Mutations in a minibinder against ribosomal protein L29

The starting design was a helical minibinder of 94 residues, set against a largely helical surface of 50S ribosomal protein L29 from Acidobacteriota. All structures and effects on binding described here were computed, not measured.

Target sequence: MARGWESKAVEDQINEADARARLNQSSRDELSPQERERLKRLESLKLSRARTLDQLEGVTNPAYREMLKRTLRALETEIEWLG

Starting binder sequence: SSEELKAKVDEILDKITLVVLIDPDREKREEGAEKIREAYQKEPELSDELKDALDEYADFLVQMRNEYGDPRYASDEDFDKYDEIENRIEELAQ

Here is the predicted structure of the unmutated complex.
């Protein structure tokens, strides 16, 4: 069992990785709360757009297709405004 | 002009559709639809009949989303009703 000999060197590597992770996290978190909320909403809208596009590929009902086309247009407009 | 009215109505329909069909939270869907209603109810360019039809559109979408969760599961009768409401709005926006 390698209990004693893996001690300090391994801990230093782990602490260094943790510091680097926190530094990367801090750099991303320098965005204002408003900017972070905007980016979160933008990402959510892009996922909804992808889902709506997938639904359009499979739909045959004309009224549902029109509903999905309107949904897609609304998503694209909102994404453009946030981007 | 008739083209300007149609464009404004399409923007309202797009906003309602986005809020009601995309937001997963029932309370947020209903609140969002109500805020949009408050705005178009004040628009002098929209006739009372058109405002009533927009209310019907919003209420129907909320009902569909609450009943089915995902509109893809709605009945053919529900989709026929959707089309009927949208066609009525297009007629009123001319």
């Amino acid at each position: 069992m390698a209990r004693g000999w893996e001690s300090k060197a391994v801990e230093d590597q782990i602490n260094e990785a943790d510091a680097r992770a926190r530094l990367n996290q801090s750099s991303r978190d320098e965005l204002s709360p408003q900017e972070r909320e905007r980016l979160k909403r933008l990402e959510s809208l892009k996922l909804s757009r992808a889902r709506t596009l997938d639904q359009l590929e499979g739909v045959t009902n004309p009224a549902y297709r029109e509903m999905l086309k309107r949904t897609l247009r609304a998503l694209e407009t909102e994404i453009e405004w946030l981007g | 002009s008739s083209e300007e009215l149609k464009a404004k109505v399409d923007e309202i329909l797009d906003k309602i559709t986005l809020v009601v069909l995309i937001d997963p939270d029932r309370e947020k869907r209903e609140e969002g639809a109500e805020k949009i209603r408050e705005a178009y109810q004040k628009e002098p360019e929209l006739s009372d009949e058109l405002k009533d039809a927009l209310d019907e559109y919003a209420d129907f979408l909320v009902q569909m989303r609450n009943e089915y969760g995902d509109p893809r599961y709605a009945s053919d009768e529900d989709f026929d009703k959707y089309d009927e409401i949208e066609n009525r709005i297009e007629e009123l926006a001319q």

The binder's helix 1 ran along the target from M67 to E78. Its D10 and D14 formed salt bridges with target R70, D14 also paired with target R73, and L13, T17, L18, L21 and I22 supplied the packing. Binder M64, in helix 3, met target M67, and the following loop reached target R51, Y64 and M67. From helix 4, binder F79 and Y82 also converged on target M67, while binder E86 paired with target R70. Each variant was made from the best design at that point, called the parent, and all mutations were in the binder.

1. R72K changed a loop arginine that lay against target Y64 and made a backbone hydrogen bond with it. The mutation was predicted to be advantageous, and this variant became the parent. Lysine kept both interactions and the positive charge, so the contacts did not explain the gain.

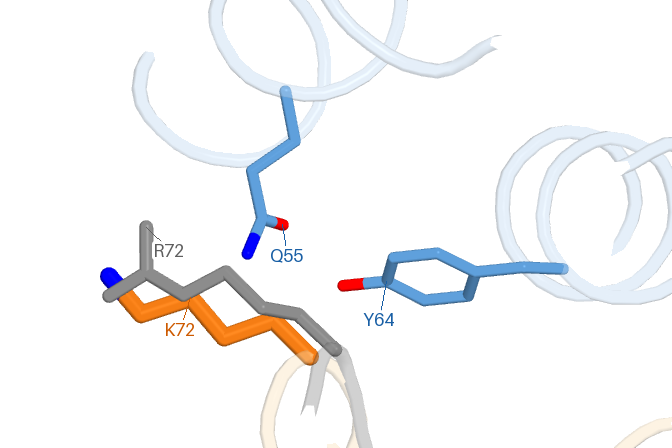
R72K near target Q55 and Y64, with the old side chain in gray, the new one in orange and target residues in blue. Each close-up shows one of several predicted models, with close polar atoms joined by dashes; some don't hold up in repeat predictions, and the text doesn't count them.

2. L13Y put an aromatic ring in helix 1, where leucine had rested against target R70. It was predicted to be severely damaging. Tyrosine still touched R70, but elsewhere binder K72 lost its backbone hydrogen bond with target Y64, and binder F79 gained contact with target A63. Changes so far from the mutation suggested that the larger side chain could be accommodated only by shifting the binder.

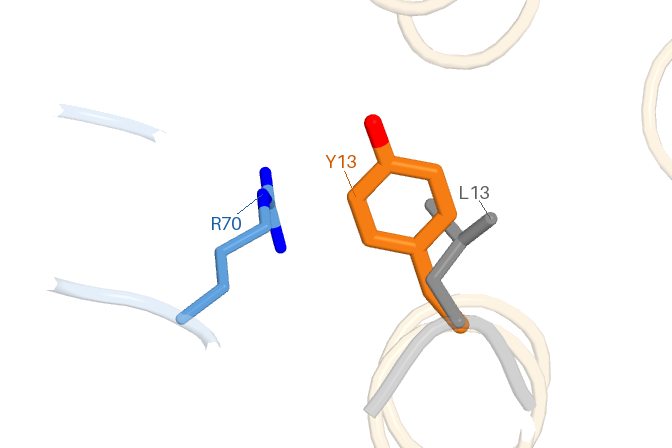
L13Y beside target R70.

3. T17H+Y82L altered a helix 1 threonine touching target R70 and T71, together with a helix 4 tyrosine touching target M67. The pair was predicted to be tolerated, with no clear gain, so the parent stayed. Histidine lay against target M67 and R70 and hydrogen-bonded to T71. Leucine kept the contact with M67, although binder M64 lost its own. Gains and losses may have balanced, but this variant could not separate the two mutations.

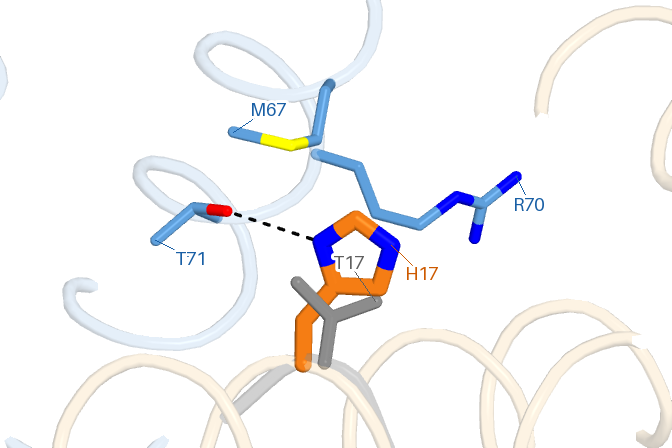
T17H with target M67, R70 and T71.

4. F79S removed a helix 4 phenyl ring that sat among target N61, Y64 and M67. The prediction was essentially unchanged, making this a tolerated mutation that was not kept. Serine hydrogen-bonded to target N61, and helix 1 adjusted, gaining contacts with target M67, R70 and R73 while giving up some with T71, L75 and E78. The new bond and the resettled helix may together have compensated for the missing ring.

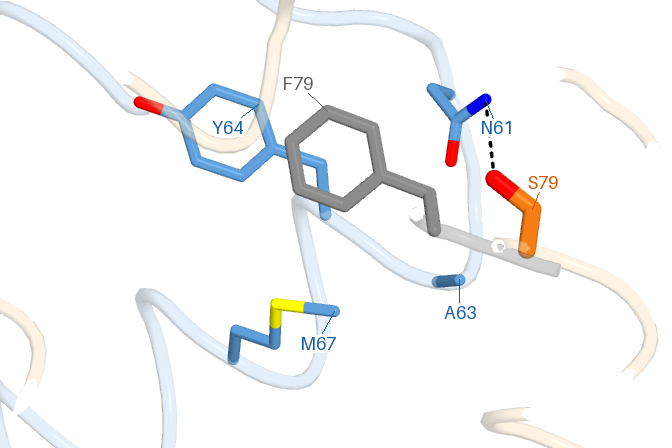
F79S among target N61, A63, Y64 and M67.

5. D76Q replaced a helix 4 aspartate that only grazed target N61 with a longer, neutral amide. This was predicted to be damaging. Glutamine did form a hydrogen bond to N61, so the contacts offered no evident cause. An exposed hydrogen bond often earns little, because both partners must give up bonds to water to make it.

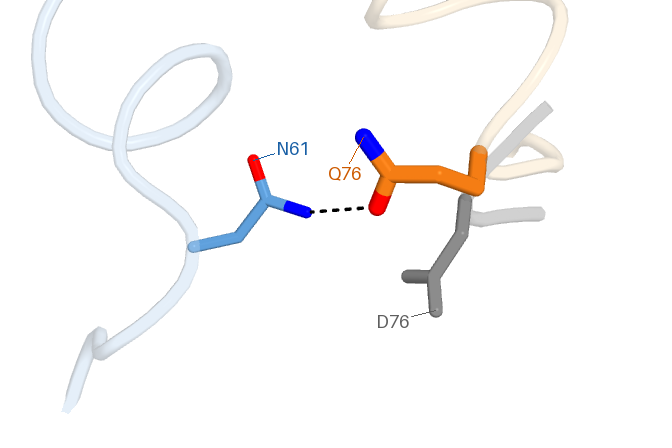
D76Q next to target N61.

6. F79Y added a hydroxyl to the ring that contacted target N61, Y64 and M67. The addition was predicted to be damaging. Tyrosine held on to Y64 and M67 but met target A63 in place of N61. Binder K72 lost its backbone hydrogen bond with target Y64, and binder D83 came away from target A63. Since serine had been tolerated, the likely difficulty was the added length of the side chain more than its polarity.

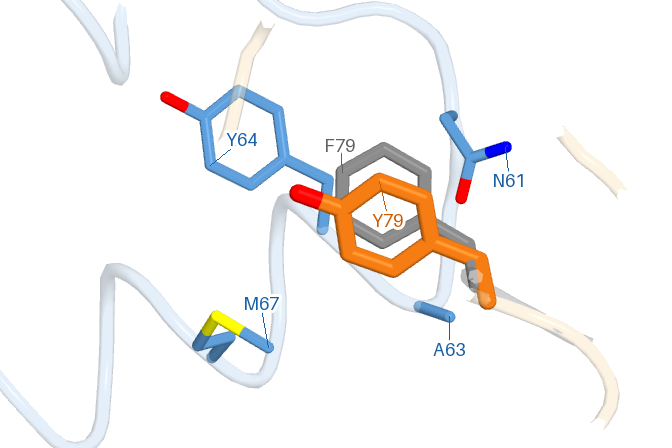
F79Y with target N61, A63, Y64 and M67.

7. Y82R exchanged the helix 4 tyrosine on target M67 for a flexible, positively charged residue. The computed effect was damaging, and the parent was retained. Arginine still reached M67, but its charge came close to target R70, and binder T17 and I22 both lost contact with target T71. Repulsion between the arginines plausibly contributed, as may the loss of the aromatic ring.

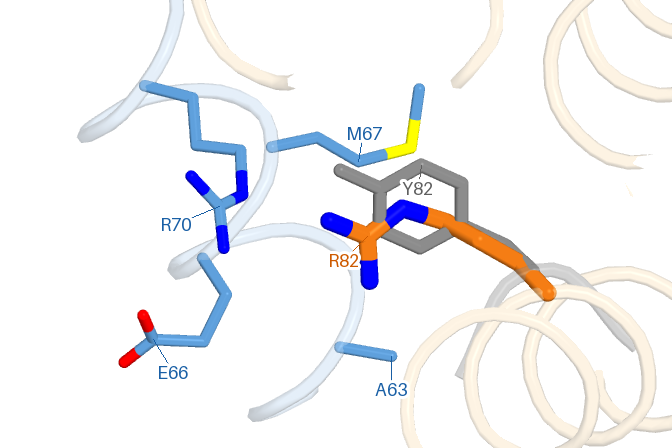
Y82R near target A63, E66, M67 and R70.

8. E86K reversed the charge of the helix 4 glutamate that formed a salt bridge with target R70. The reversal was predicted to be advantageous, and the parent now carried R72K+E86K. Lysine lay against target E66. In helix 1, binder D14 settled against target R70 and R73 and binder T17 reached target M67, while some contacts with target T71, L75 and E78 were lost. With binder D10 and D14 already available to R70, a positive charge near E66 may have been worth more than another acid.

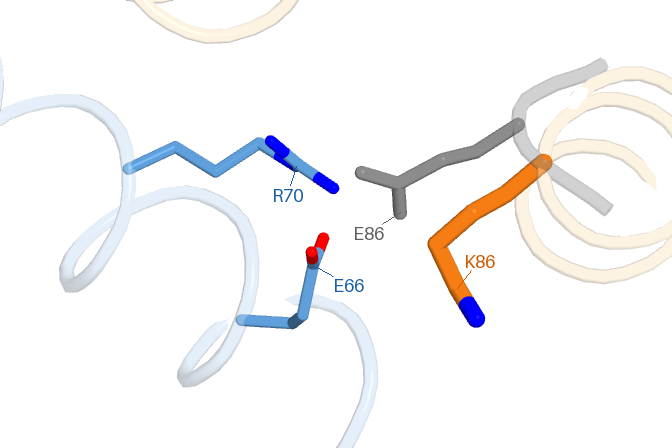
E86K with target E66 and R70.

9. D70W placed a bulky indole in the binder's loop, where the aspartate in this parent hydrogen-bonded to target Y64. It was predicted to be damaging. Tryptophan leaned on target Q55 instead, and binder P71 gained contact with target M67. The added packing apparently did not make up for losing a short polar residue that tied the loop to Y64.

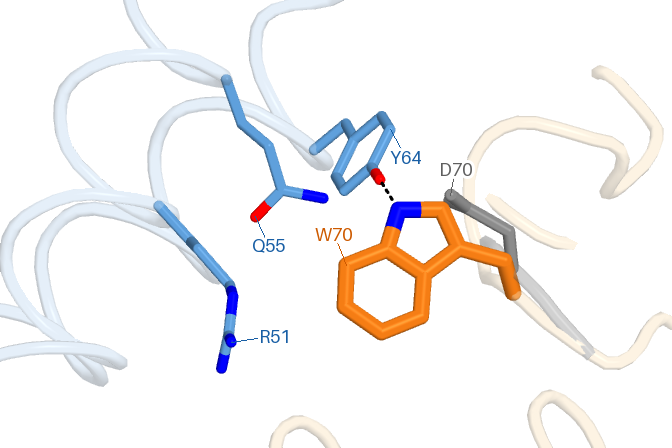
D70W near target R51, Q55 and Y64.

10. Q63E introduced a negative charge at a helix 3 position that had no persistent contact with the target. The mutation was predicted to be tolerated, making no appreciable difference, and was not carried forward. Glutamate found no partner on the target either, which probably explained the lack of effect.

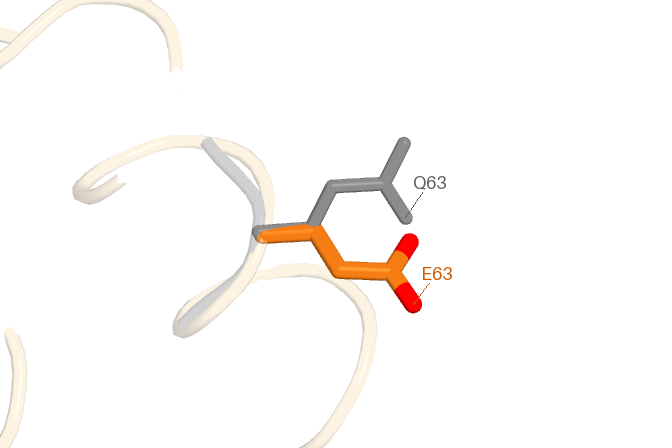
Q63E in the binder, with no target residue near enough to be drawn.

11. P71S+F79T replaced a loop proline resting on target Y64 and the phenylalanine that now touched target N61, A63, Y64 and M67. Together they were predicted to be strongly damaging. Serine made no lasting contact, while threonine hydrogen-bonded to N61 and touched A63. Binder D70 traded its hydrogen bond to target Y64 for a salt bridge with target R51, and binder Y73 moved against Y64. Removing both rings may have left Y64 poorly enclosed. Neither mutation could be blamed alone, particularly as a small polar residue at binder position 79 had been tolerated in an earlier parent.

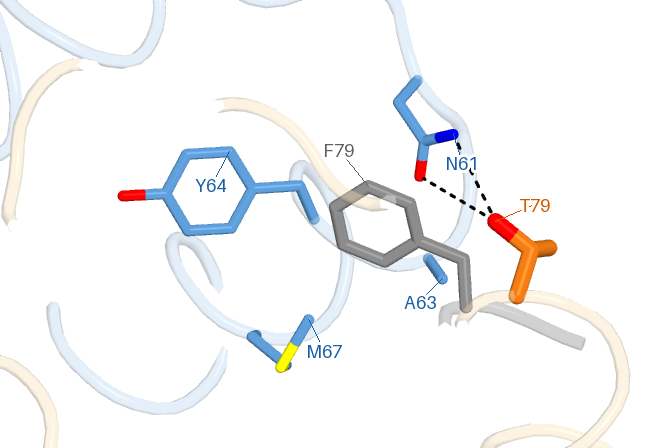
F79T among target N61, A63, Y64 and M67.

12. Y82L, now made alone, removed a tyrosine that in this parent contacted target A63, E66 and M67 and hydrogen-bonded to E66. The predicted effect was severely damaging. Leucine only brushed M67, and helix 1 lost the packing of binder D14 on target R70 and R73 and of binder T17 on M67. The same mutation had been tolerated alongside T17H, before E86K was adopted. Either histidine had compensated, or the tyrosine had become more important once it engaged E66.

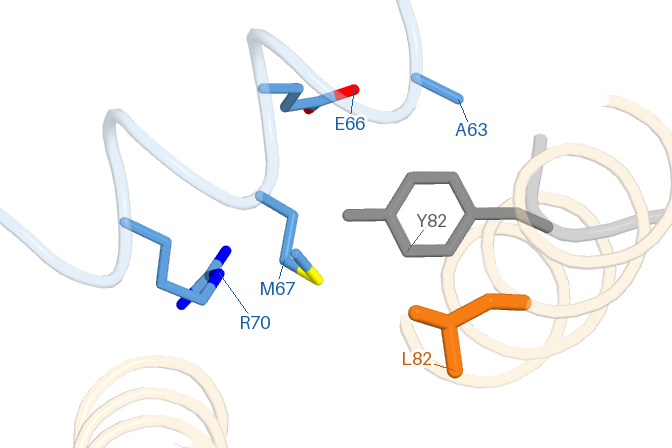
Y82L with target A63, E66, M67 and R70.

13. D14F substituted a hydrophobic ring for the helix 1 aspartate that lay against target R70 and R73 and formed salt bridges with both. It was predicted to be highly damaging. Phenylalanine contacted target A74 and T77 instead, while binder L13 left target R70 and binder T17 left target M67. The ring could not balance the arginines' charge, and without that pairing the helix seemed to slip along the target.

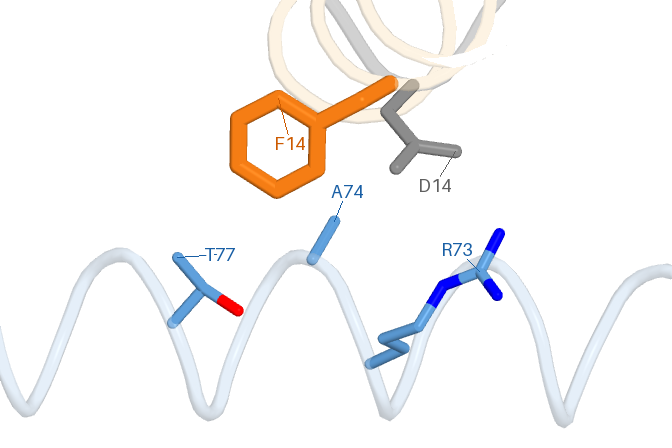
D14F with target R73, A74 and T77, showing the old binder superposed on the new pose.

14. Y57Q changed a helix 3 tyrosine that made only glancing contact with target R70. This variant came out level with the parent, so the mutation was predicted to be tolerated but was not adopted. Glutamine had no regular partner on the target, and binder D10 gained a backbone hydrogen bond with R70. The ring had probably contributed little to the interface.

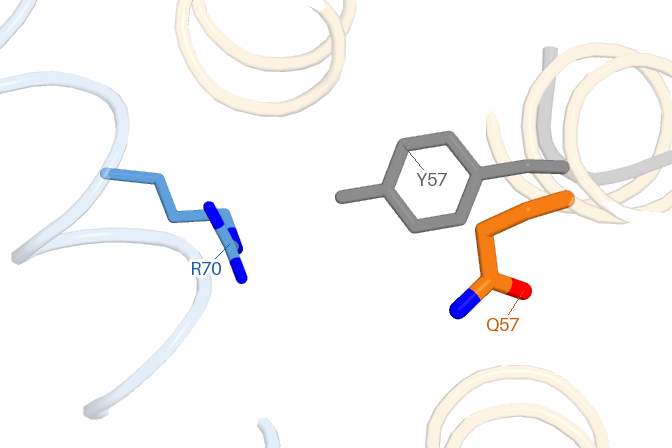
Y57Q near target R70.

15. L13D put an acid in place of the helix 1 leucine that lay alongside target R70. The change was predicted to be severely damaging. Aspartate kept the contact and formed a salt bridge with R70, and binder D10 gained one with target R73. However, binder D14 no longer nestled against either arginine, and binder T17 lost target M67. Taken with L13Y, this suggested that the position needed a moderately sized nonpolar side chain to seat the helix, which extra charge pairing could not replace.

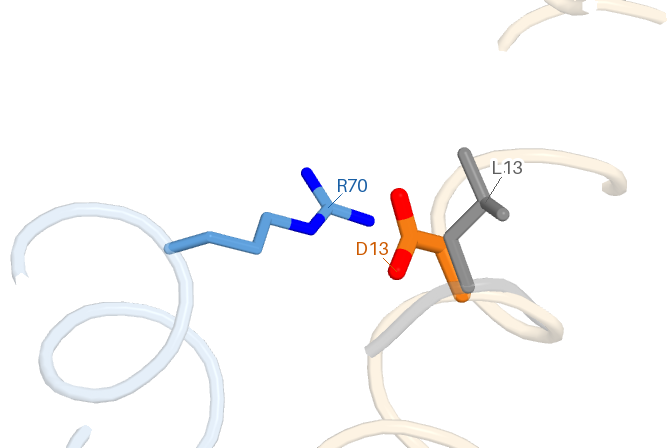
L13D beside target R70, with the old binder superposed on the new pose.

16. K86R kept the positive charge of the helix 4 lysine lying against target E66 but spread it over a guanidinium group. It was predicted to be tolerated, with no real change, and lysine stayed in the parent. Arginine preserved the contact and made a salt bridge with E66. Either basic residue appeared to serve, consistent with charge mattering more here than exact shape.

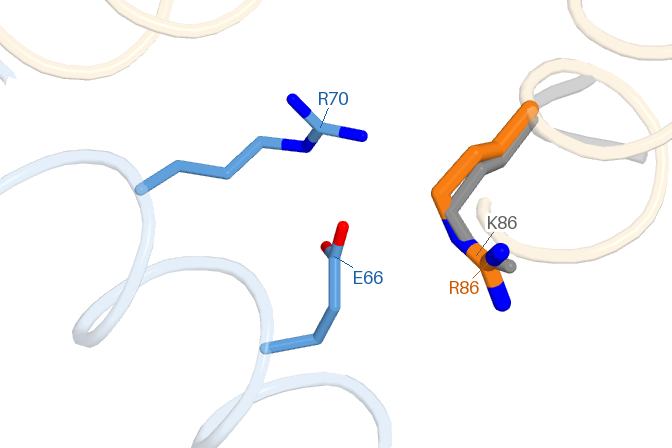
K86R with target E66 and R70.

17. D14P introduced proline at the helix 1 aspartate that paired with target R70 and R73. This was predicted to be severely damaging. The variant could not be placed reliably on the target, so no new contacts could be assigned. Like phenylalanine, proline removed the negative charge, and its lack of a backbone amide hydrogen may also have disturbed the helix.

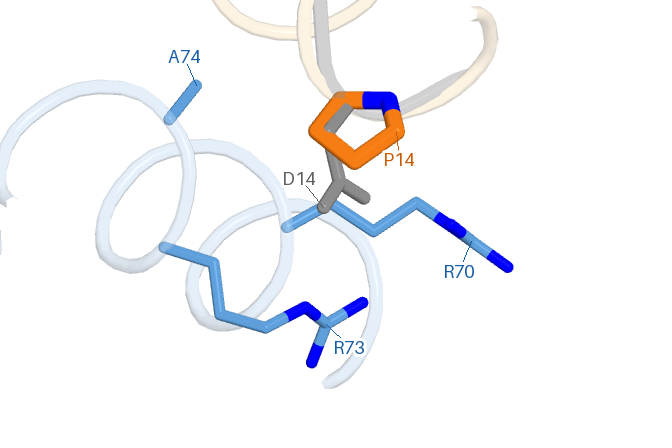
D14P with target R70, R73 and A74, showing the variant superposed on the parent's pose.

18. L18S+E90L changed a helix 1 leucine that contacted target A74 and L75 and a helix 4 glutamate with no consistent target contact. The combination was predicted to be advantageous and became the parent. Serine sat against target T71, the new leucine lightly touched target R70, and binder I22 regained target L75. A smaller residue at position 18 may have let helix 1 settle closer, while leucine at position 90 may have favored helix 4 or altered the local charge. Neither was tried alone, so the gain belonged to the pair.

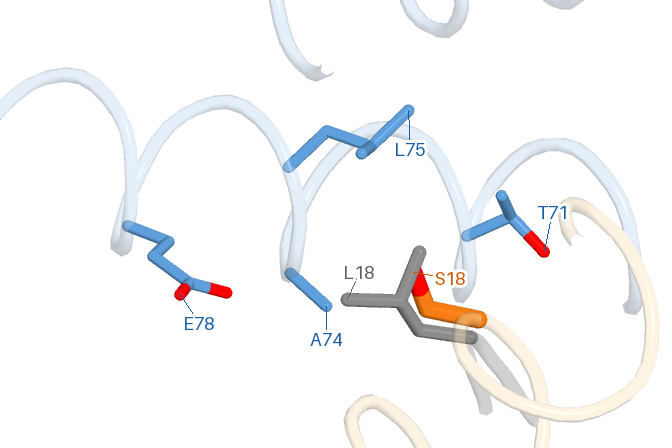
L18S near target T71, A74, L75 and E78.

19. L13D was made again in the new parent, where the leucine still rested on target R70. Once more the prediction was strongly damaging. Aspartate formed a salt bridge with R70, binder D10 paired with target R73, and binder S18 left target T71 to hydrogen-bond with target E78. Binder D14 lost its packing against R70, binder T17 left target M67, and binder K86 came near the like charge of R70. A similar result in two parents strengthened the inference that leucine helped hold helix 1 in register.

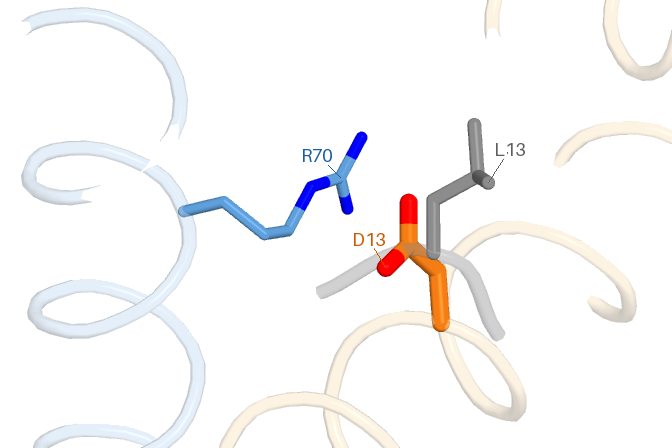
L13D next to target R70.

The best design was variant 18, which carried L18S+R72K+E86K+E90L relative to the start. It was predicted to be far better than the starting design, and its interface was modelled with confidence.

Final binder sequence: SSEELKAKVDEILDKITSVVLIDPDREKREEGAEKIREAYQKEPELSDELKDALDEYADFLVQMRNEYGDPKYASDEDFDKYDEIKNRILELAQ

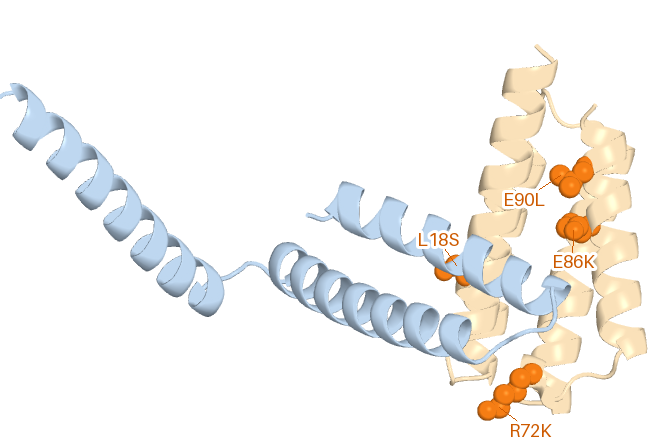
The whole final complex, with the target in pale blue, the binder in pale orange and the side chains that differ from the start as orange spheres.

For this target, the predictions favored a binder that met target R70 and R73 with both charge and shape. That meant aspartate at binder position 14, paired with both arginines and supported by binder D10, and leucine at position 13 against R70. Target M67 was surrounded by binder T17, L21, L61, M64, F79 and Y82, a mostly nonpolar set, while binder I22 covered target S48, T71 and L75. Near target E66, the preference was for lysine or arginine at binder position 86, with a hydrogen-bonding tyrosine at 82. Target Y64 was held by binder F79 and the loop residues D70, P71 and K72, with lysine preferred to arginine at 72. Binder S18 and L90 were favored as a pair, whereas positions 57 and 63 were indifferent to the changes tried.

In the binder, the predictions argued against tyrosine or aspartate at 13, phenylalanine or proline at 14, tryptophan at 70, glutamine at 76 and tyrosine at 79. Serine was acceptable at 79 in an early parent, but making both 71 and 79 small and polar was strongly disfavored. Position 82 did poorly with arginine, and with leucine alone once K86 was present. Several damaging variants gained a hydrogen bond or salt bridge, so a new polar contact was by itself a poor guide to predicted binding.